The target was a barnase inhibitor from Bacteroidota.

Target sequence: MKKFTIKADNLTDWKSFHREFKNILGFPDYYGENMNAWIDCVDELTEDEQAVIHIENGKSMRETVPEILDAFLECSAFVNYRKIEAGENPSLLVSLGF

Starting antibody Fv, numbered sequentially along each chain: VH: QVQLQESGPGLVKPSETLSLTCTVSGFSSLLFAQHWVRQAPGKGLEWLGVIDHDGDTYYNTPFTSRLTISVDTSKNQFSLKLSSVTAADTAVYYCARPQLTSFVHWGQGTLVTVSS VL: EIVLTQSPDFQSVTPKEKVTITCRASQSVGNRFHWYQQKPDQSPKLLIKHATTLQSGIPSRFSGSGSGTDFTLTINSLEAEDAATYYCQQVLKDPWTFGQGTKLEIK

Folding the sequences together gives this model.
Amino acid sequence: MKKFTIKADNLTDWKSFHREFKNILGFPDYYGENMNAWIDCVDELTEDEQAVIHIENGKSMRETVPEILDAFLECSAFVNYRKIEAGENPSLLVSLGF
Amino acid sequence: QVQLQESGPGLVKPSETLSLTCTVSGFSSLLFAQHWVRQAPGKGLEWLGVIDHDGDTYYNTPFTSRLTISVDTSKNQFSLKLSSVTAADTAVYYCARPQLTSFVHWGQGTLVTVSS
Amino acid sequence: EIVLTQSPDFQSVTPKEKVTITCRASQSVGNRFHWYQQKPDQSPKLLIKHATTLQSGIPSRFSGSGSGTDFTLTINSLEAEDAATYYCQQVLKDPWTFGQGTKLEIK
């Protein structure tokens, strides 16, 4: 299982969200910095192994960047949905630290 | 399991267009970024470019005026076209699919010879 | 463009010896760096990803080390099947580039 830890303190706007995920999860330099690209990159990351994305202090995002938190959770669920629809097992775990 | 296979003519005349197809199989529901890499006989690996999941293309600098990479999503096929070829374009051409940045999946390669 | 320079270009080696191949990047690439093995008439095969992580299915005699600009591929106790050309790759910046290759042959 691959494990990635991202600090909510570094997720202050969409630009920092995409930068943090690109750097920590290892997205390619041509990463388009949009949530469709995010989904595809996370699908690639979890092609052969499960991953957990842990957001330290992640509950704070509900107050500071609620729309980004909502998109992160929704798109994480969608990664698993696409896997299931393709006849595969869900591959992504999400953890929000307090 | 993702599998890649290159196909196309093995012989191309100078000044013409080299045209190759990469067919992707393995029942993935996902369209990942697709790269092309070539290797001249006895030489090293050369990255040509990529078409990403948004359909945007990025080409290595020497090829920006001659290279076109495209996708037909209905057929899970990626195409490479290299115009105005010379003998220097003789190489084995590979399509490759990364897991983010590492090329986990490679086609078997196809030799294209540029000769009169 | 980030240039990768491998050393040596060629090495003739005896089975069971330890082999070290180096790759130097013209600027820091962090861990955006991979190693590939290519046997004659075959496609390249991923060995080491992110400088140090062994790819699934690769024998544990292979290891990678380094970060930034200086990277090393090590083969502990070389086997005959390891005769191949080895390439380093950086993936930090477009264009992605490979080293020139290191060919290993068995004595």
């Amino acid at each position: 299982m691959k494990k990635f830890t991202i600090k909510a303190d570094n997720l202050t706007d969409w630009k920092s969200f995409h930068r943090e995920f690109k750097n920590i999860l290892g997205f390619p330099d041509y990463y388009g910095e949009n949530m469709n690209a995010w989904i595809d990159c996370v699908d690639e990351l979890t092609e052969d192994e499960q991953a957990v994305i842990h957001i330290e202090n992640g509950k704070s995002m509900r107050e500071t960047v609620p729309e980004i938190l909502d998109a992160f959770l929704e798109c994480s669920a969608f990664v698993n949905y696409r896997k299931i629809e393709a006849g595969e097992n869900p591959s992504l775990l999400v953890s929000l630290g307090f | 399991q993702v599998q890649l296979q290159e196909s196309g003519p093995g012989l191309v005349k100078p000044s013409e267009t080299l045209s190759l197809t990469c067919t992707v199989s393995g029942f993935s529901s996902l369209l990942f970024a697709q790269h092309w890499v070539r290797q001249a006989p006895g030489k090293g690996l050369e990255w040509l470019g990529v078409i990403d999941h948004d359909g945007d293309t990025y080409y290595n600098t020497p090829f920006t005026s001659r290279l076109t990479i495209s996708v037909d999503t209905s057929k899970n096929q990626f195409s490479l076209k290299l115009s105005s070829v010379t003998a220097a374009d003789t190489a084995v051409y590979y399509c490759a699919r990364p897991q983010l940045t590492s090329f986990v999946h490679w086609g078997q390669g196809t030799l294209v010879t540029v000769s009169s | 463009e980030i240039v990768l320079t491998q050393s040596p270009d060629f090495q003739s080696v005896t089975p069971k010896e330890k082999v070290t191949i180096t790759c130097r990047a013209s600027q820091s690439v962090g861990n955006r760096f991979h190693w590939y093995q290519q046997k004659p008439d075959q496609s390249p095969k991923l060995l080491i990803k992110h400088a140090t992580t062994l790819q699934s299915g690769i024998p544990s005699r292979f290891s990678g080390s380094g970060s930034g600009t200086d990277f090393t591929l090590t083969i502990n106790s070389l086997e005959a099947e390891d005769a191949a050309t080895y390439y380093c790759q950086q993936v930090l910046k477009d264009p992605w580039t490979f080293g020139q290759g290191t060919k290993l042959e068995i004595k």

All structures and binding outcomes described here were computed, and none was measured experimentally.

## Trial 1: Heavy-chain L100V

Heavy-chain L100, in CDR-H3, lay against target F27, C41, E44 and L45 and hydrogen-bonded to E44 through its backbone. With L100V, the design scored far below the starting antibody, which remained the baseline. The variant could not be placed reliably on the target. Valine is shorter than leucine and branches closer to the backbone, so it probably failed to fill this largely hydrophobic patch.

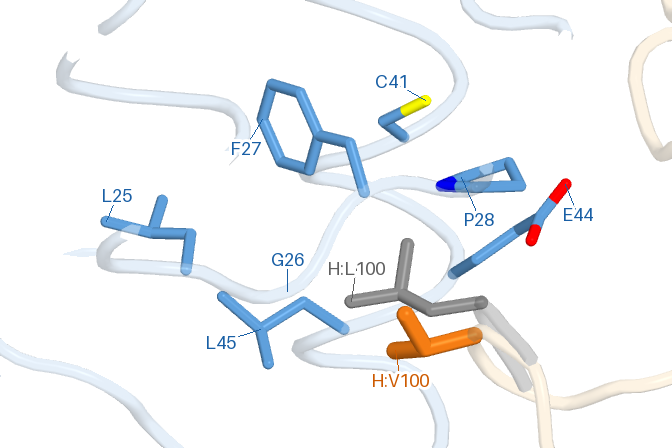
Heavy-chain L100V overlaid on the baseline pose, with the old side chain gray, the new one orange, and target residues including F27, C41, E44 and L45 blue. Dashes in these pictures mark polar contacts in a single prediction; a bond that most other predictions lack is treated as absent in the text.

## Trial 2: Heavy-chain D52T

D52T replaced a CDR-H2 aspartate that rested against target Y30. The modelled interface improved, and the variant became the baseline. Threonine touched the same tyrosine, so no new contact explained the gain. A neutral side chain may simply be less costly to bury beside an aromatic ring than a carboxylate.

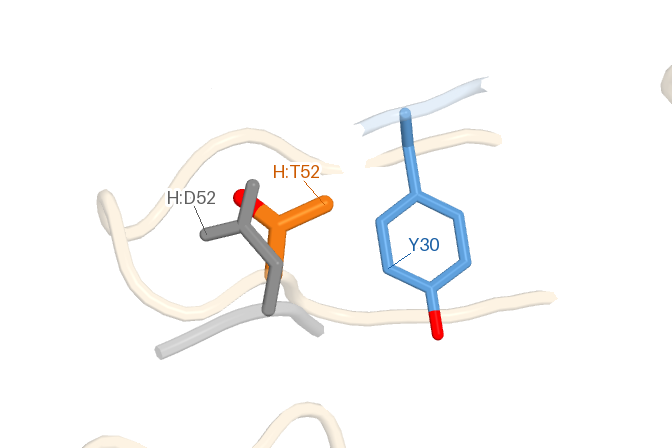
Heavy-chain D52T beside target Y30.

## Trial 3: Heavy-chain S29N/light-chain R32L

Heavy-chain S29, in CDR-H1, hydrogen-bonded to target R82, while light-chain R32, in CDR-L1, lay against target G26 and bonded to the backbone of G26 and F27. S29N/R32L scored far below the baseline and was dropped. No dependable binding geometry emerged. Leucine cannot donate arginine's side-chain hydrogen bonds, but the effects of the two substitutions could not be separated.

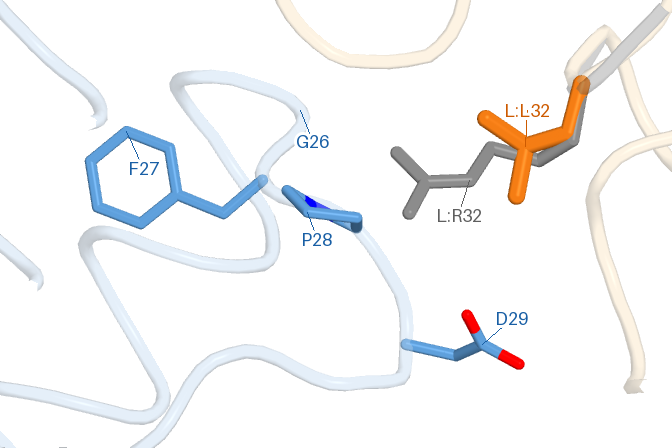
Light-chain R32L overlaid on the baseline pose near target G26, F27, P28 and D29.

## Trial 4: Heavy-chain V50F

V50F enlarged another CDR-H2 residue in contact with target Y30. The modelled interface deteriorated sharply, and valine was retained. The position of the variant on the target was uncertain, but a phenyl ring plausibly crowded the space that the tyrosine needed.

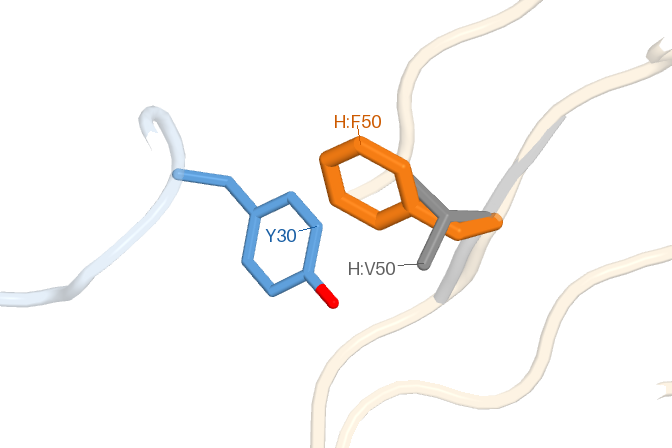
Heavy-chain V50F superimposed on the baseline pose beside target Y30.

## Trial 5: Heavy-chain L31R

In CDR-H1, heavy-chain L31 presented a nonpolar side chain to target D40. L31R was expected to enhance affinity and joined D52T in the baseline. The arginine lay along target N36 and D40 and formed a salt bridge with D40. Nearby, heavy-chain H53 gained contact with target E44, and heavy-chain F32 lost contact with target D43. Giving an acidic helix residue a positive partner was the likely benefit.

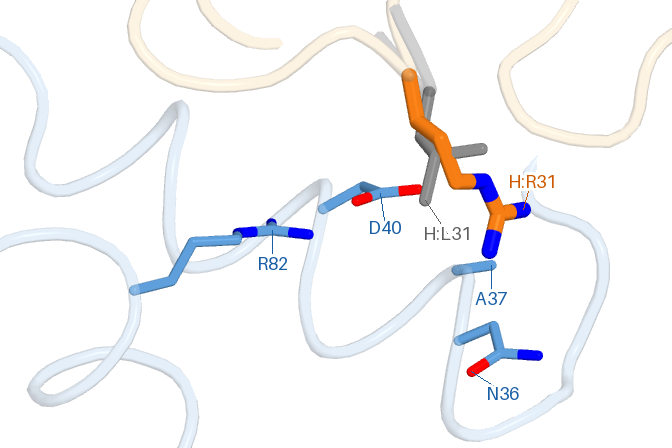
Heavy-chain L31R with target N36, A37, D40 and R82.

## Trial 6: Heavy-chain S29R/Q99N

Heavy-chain S29 now only grazed target D40, D43 and R82, whereas heavy-chain Q99, in CDR-H3, hydrogen-bonded to target D48 and the backbone of E44 and L45. S29R/Q99N scored about level with the baseline and was not adopted.

The new arginine formed a salt bridge with target D43 but also pressed against the positively charged R82. The asparagine kept the backbone bonds, touched target L45 and bonded to K2 instead of D48. Among other shifts, heavy-chain R31 exchanged its salt bridge to target D40 for one to E88. These gains and losses may have cancelled.

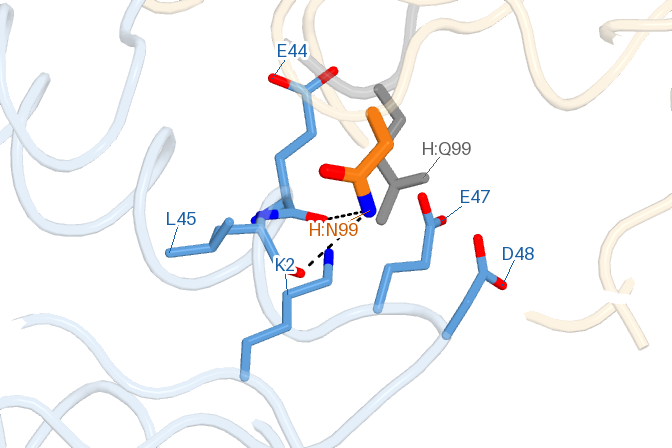
Heavy-chain Q99N with target K2, E44, L45, E47 and D48.

## Trial 7: Heavy-chain S28R

S28R altered a CDR-H1 serine at the fringe of target D43, A86 and E88. The modelled interaction was essentially unchanged, and the baseline stood. Arginine formed salt bridges with target D43 and E88 and touched A86. Its proximity to target K83, together with the lost contact between heavy-chain H53 and target E44, may have offset these additions.

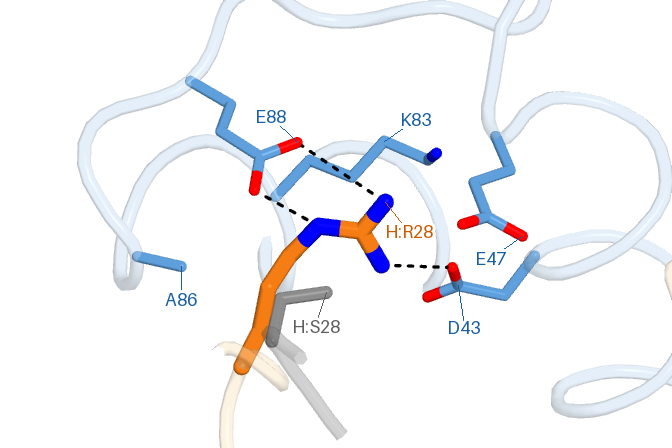
Heavy-chain S28R with target D43, K83, A86 and E88.

## Trial 8: Heavy-chain S29W

S29W placed a large aromatic group where serine had only brushed target D40, D43 and R82. No appreciable change in affinity was expected, so serine stayed. Tryptophan lay against target D43, R82 and K83, and heavy-chain R97 gained a salt bridge with target E47. This charged surface probably offered little reward for covering it with a hydrophobic ring.

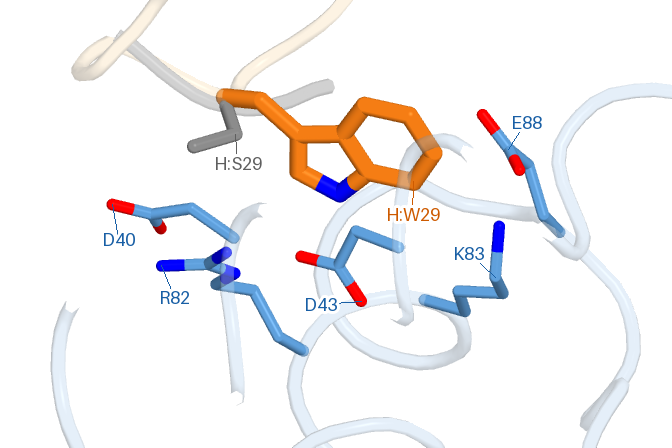
Heavy-chain S29W with target D40, D43, R82 and K83.

## Trial 9: Light-chain R32K

Light-chain R32 touched target G26 and hydrogen-bonded to the backbone of F27. The charge-preserving substitution R32K scored about the same as the baseline and was not carried forward. Lysine lost the hydrogen bond and scarcely reached target G26, while heavy-chain F27 gained contact with target E88. The bond therefore seemed dispensable, at least while the position remained basic.

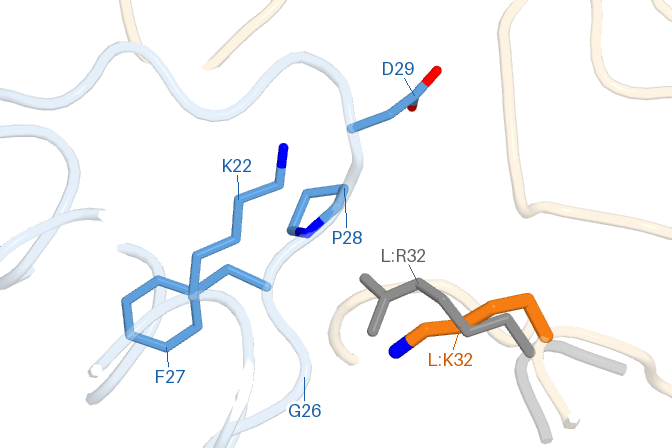
Light-chain R32K near target K22, G26 and F27.

## Trial 10: Heavy-chain A33R

The small CDR-H1 residue A33 sat against target Y30. With A33R, the modelled interaction became much weaker, and alanine was kept. Arginine still touched the tyrosine and added a salt bridge with target E44, but heavy-chain H53 lost its hydrogen bond to that glutamate, and heavy-chain R31 shifted from target D40 to D43, close to K83. The added bulk appeared to disturb neighbouring interactions worth more than the new ion pair.

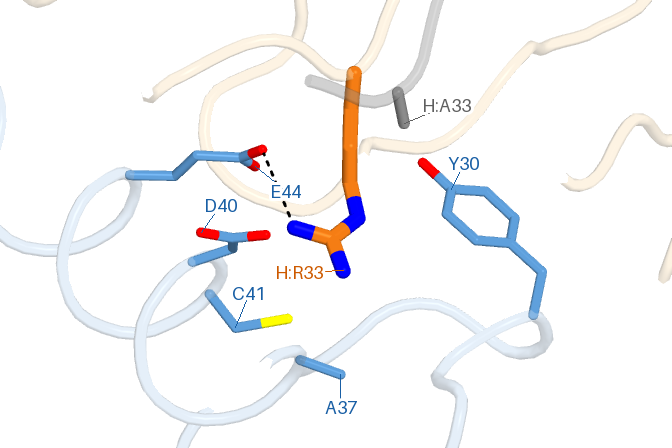
Heavy-chain A33R with target Y30, D40 and E44.

## Trial 11: Heavy-chain L100M

L100M changed the leucine lodged against target F27, C41, E44 and L45. It was expected to reduce affinity and was set aside. Methionine preserved those contacts and the backbone hydrogen bond, and also reached target G26. However, heavy-chain H53 and D54 lost their respective contacts with target E44 and N34. Together with L100V, this suggested that the site favored leucine's shape as well as its hydrophobicity.

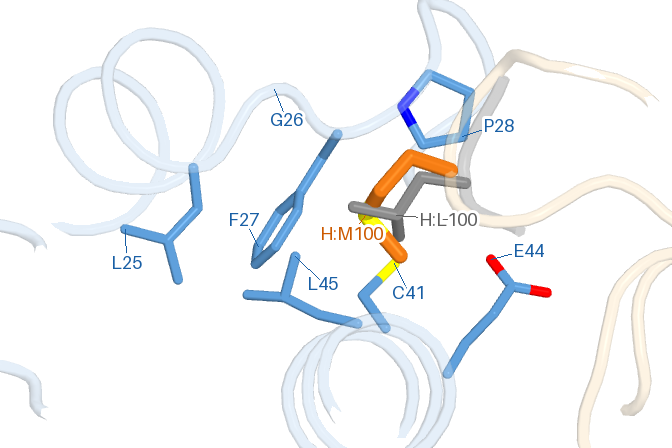
Heavy-chain L100M among target G26, F27, C41, E44 and L45.

## Trial 12: Heavy-chain L30K/light-chain D94S

In the baseline, heavy-chain L30 of CDR-H1 had no persistent target contact, and light-chain D94 of CDR-L3 hydrogen-bonded through its backbone to target D29. L30K/D94S strengthened the modelled interaction, and both substitutions entered the baseline.

Lysine lay against target D43 and R82 and formed a salt bridge with D43, although heavy-chain H53 packed less closely against target E44. Serine kept the backbone bond while removing a negative charge near target D29. Either substitution could have improved the electrostatic match, and neither was tested alone.

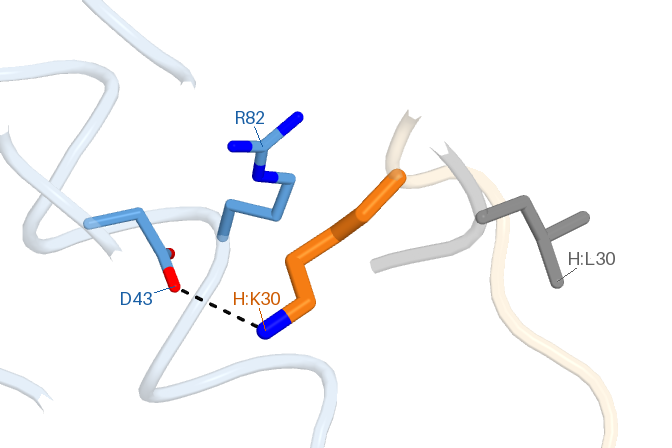
Heavy-chain L30K with target D43 and R82.

## Trial 13: Heavy-chain L100S/light-chain S94Y

L100S/S94Y replaced the heavy-chain leucine contacting target F27, C41, E44 and L45, and the light-chain serine whose backbone bonded to target D29. The pair scored far below the baseline and was discarded. No reliable complex was predicted. A small polar residue on the hydrophobic patch was a plausible cause, given the earlier substitutions of this leucine, but the bulky tyrosine may also have contributed.

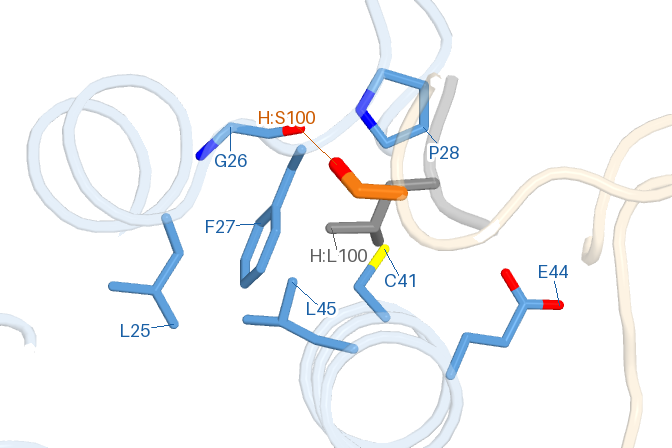
Heavy-chain L100S overlaid on the baseline pose among target F27, C41, E44 and L45.

## Trial 14: Heavy-chain D54K

D54K reversed the charge of a CDR-H2 residue that hydrogen-bonded to target N34. The modelled interface deteriorated, so aspartate remained. Lysine hardly reached the asparagine, and heavy-chain K30 lost its contacts with target D43 and R82, although light-chain S94 gained a bond to target D29. Despite the target's many acidic residues, this spot seemed to prefer a short hydrogen-bond acceptor.

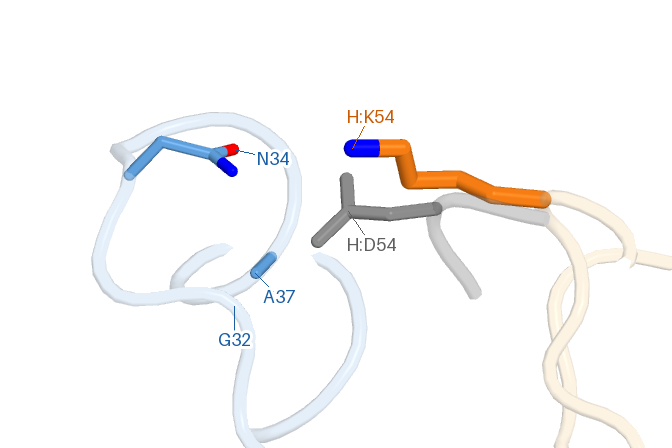
Heavy-chain D54K near target G32, N34 and A37.

## Trial 15: Heavy-chain Q99Y

Heavy-chain Q99 bonded to target D48 and the backbone of E44 and L45. Q99Y weakened the modelled interaction and was not kept. Tyrosine rested on target E47 and D48 without making those bonds. Heavy-chain H105 also lost its hydrogen bond to target E47, and heavy-chain K30 its salt bridge to target D43. Since asparagine had preserved the backbone bonds, an amide probably suited this site better than a ring.

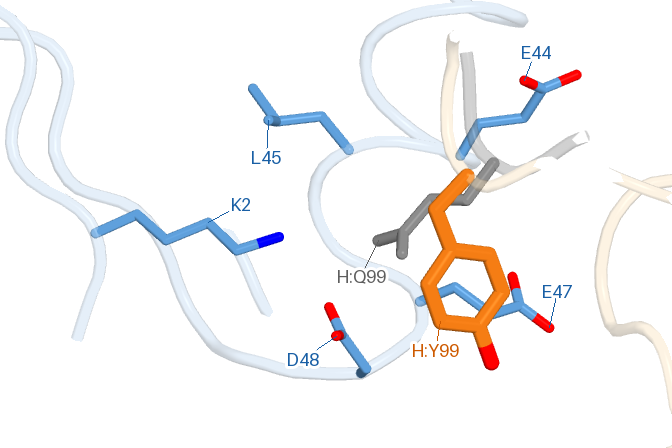
Heavy-chain Q99Y with target E44, L45, E47 and D48.

## Trial 16: Light-chain L92K/W96N

In CDR-L3, L92 only skimmed target D29, whereas light-chain W96 lay against target P28 and Y30 and hydrogen-bonded to D29. L92K/W96N scored below the baseline, which was retained. Lysine remained peripheral, and asparagine made no lasting contact. Heavy-chain H35 also lost its hold on target Y30, and heavy-chain D54 its bond to target N34. These changes suggested that the tryptophan helped to seat the target loop, though its effect was not isolated.

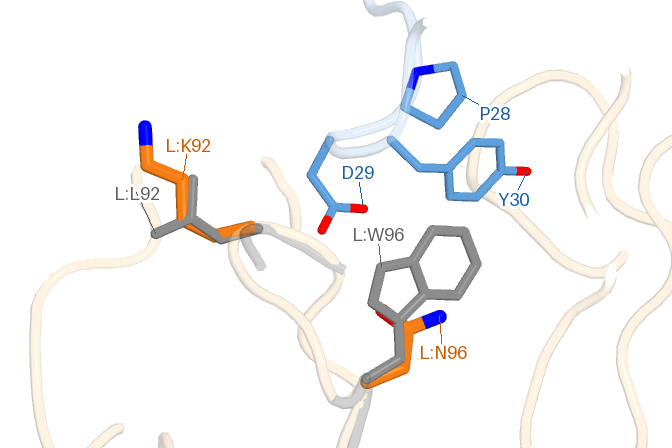
Light-chain L92K/W96N with target P28, D29 and Y30.

## Trial 17: Heavy-chain R31Y/T52E

Heavy-chain R31 touched target N36 and formed a salt bridge with D40, while heavy-chain T52 rested against target Y30. R31Y/T52E was expected to reduce affinity greatly and was rejected. The variant had no well-defined placement on the target. Removing the aspartate's positive partner and returning a carboxylate to the tyrosine's side reversed the chemistry of trials 5 and 2, and either or both may have been responsible.

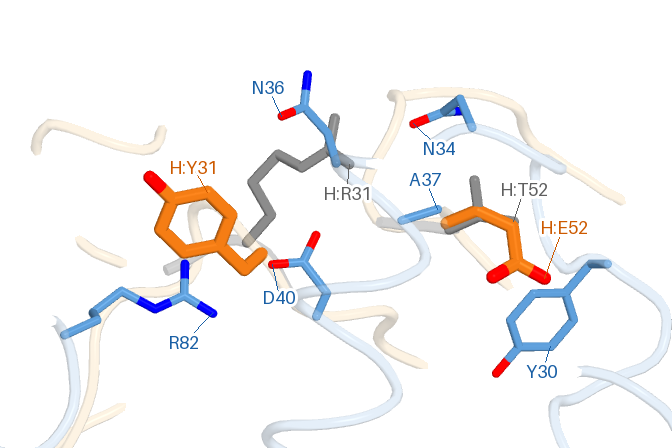
Heavy-chain R31Y/T52E superimposed on the baseline pose near target Y30, N36 and D40.

## The final design and the target's preferences

The best design was that of trial 12, carrying heavy-chain L30K/L31R/D52T and light-chain D94S. It scored far above the starting antibody, and its interface was predicted with confidence.

Final sequence: VH: QVQLQESGPGLVKPSETLSLTCTVSGFSSKRFAQHWVRQAPGKGLEWLGVITHDGDTYYNTPFTSRLTISVDTSKNQFSLKLSSVTAADTAVYYCARPQLTSFVHWGQGTLVTVSS VL: EIVLTQSPDFQSVTPKEKVTITCRASQSVGNRFHWYQQKPDQSPKLLIKHATTLQSGIPSRFSGSGSGTDFTLTINSLEAEDAATYYCQQVLKSPWTFGQGTKLEIK

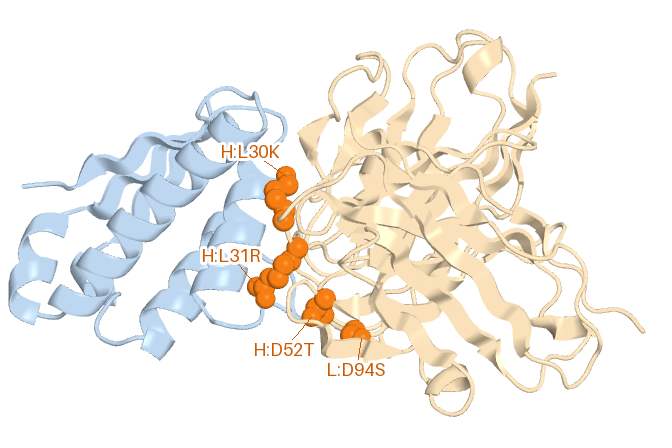
The final complex, with the target pale blue, the binder pale orange and the side chains that differ from the start as orange spheres.

The predictions favored a close fit at two sites. On the target patch formed by F27, C41, E44 and L45, leucine at heavy-chain position 100 was preferred to both valine and methionine. Around target Y30, the favored arrangement combined small, uncharged residues at heavy-chain positions 33, 50 and 52 with the rings of heavy-chain H35 and Y58 and light-chain W96.

Around these sites, the predictions favored well-placed polar groups: arginine at heavy-chain position 31 for target D40, aspartate at heavy-chain 54 for target N34, and an amide at heavy-chain 99 for the backbone of target E44 and L45. Lysine at heavy-chain 30, facing target D43, and serine at light-chain 94, beside target D29, were supported only as a pair.

Positive charge was not favored everywhere. Larger residues at heavy-chain positions 28 and 29, where the target mixes acidic and basic groups, added contacts without a predicted gain. The changes the predictions disfavored were bulk or charge beside target Y30, replacement of heavy-chain L100, and loss of the hydrogen-bonding groups at heavy-chain positions 54 and 99.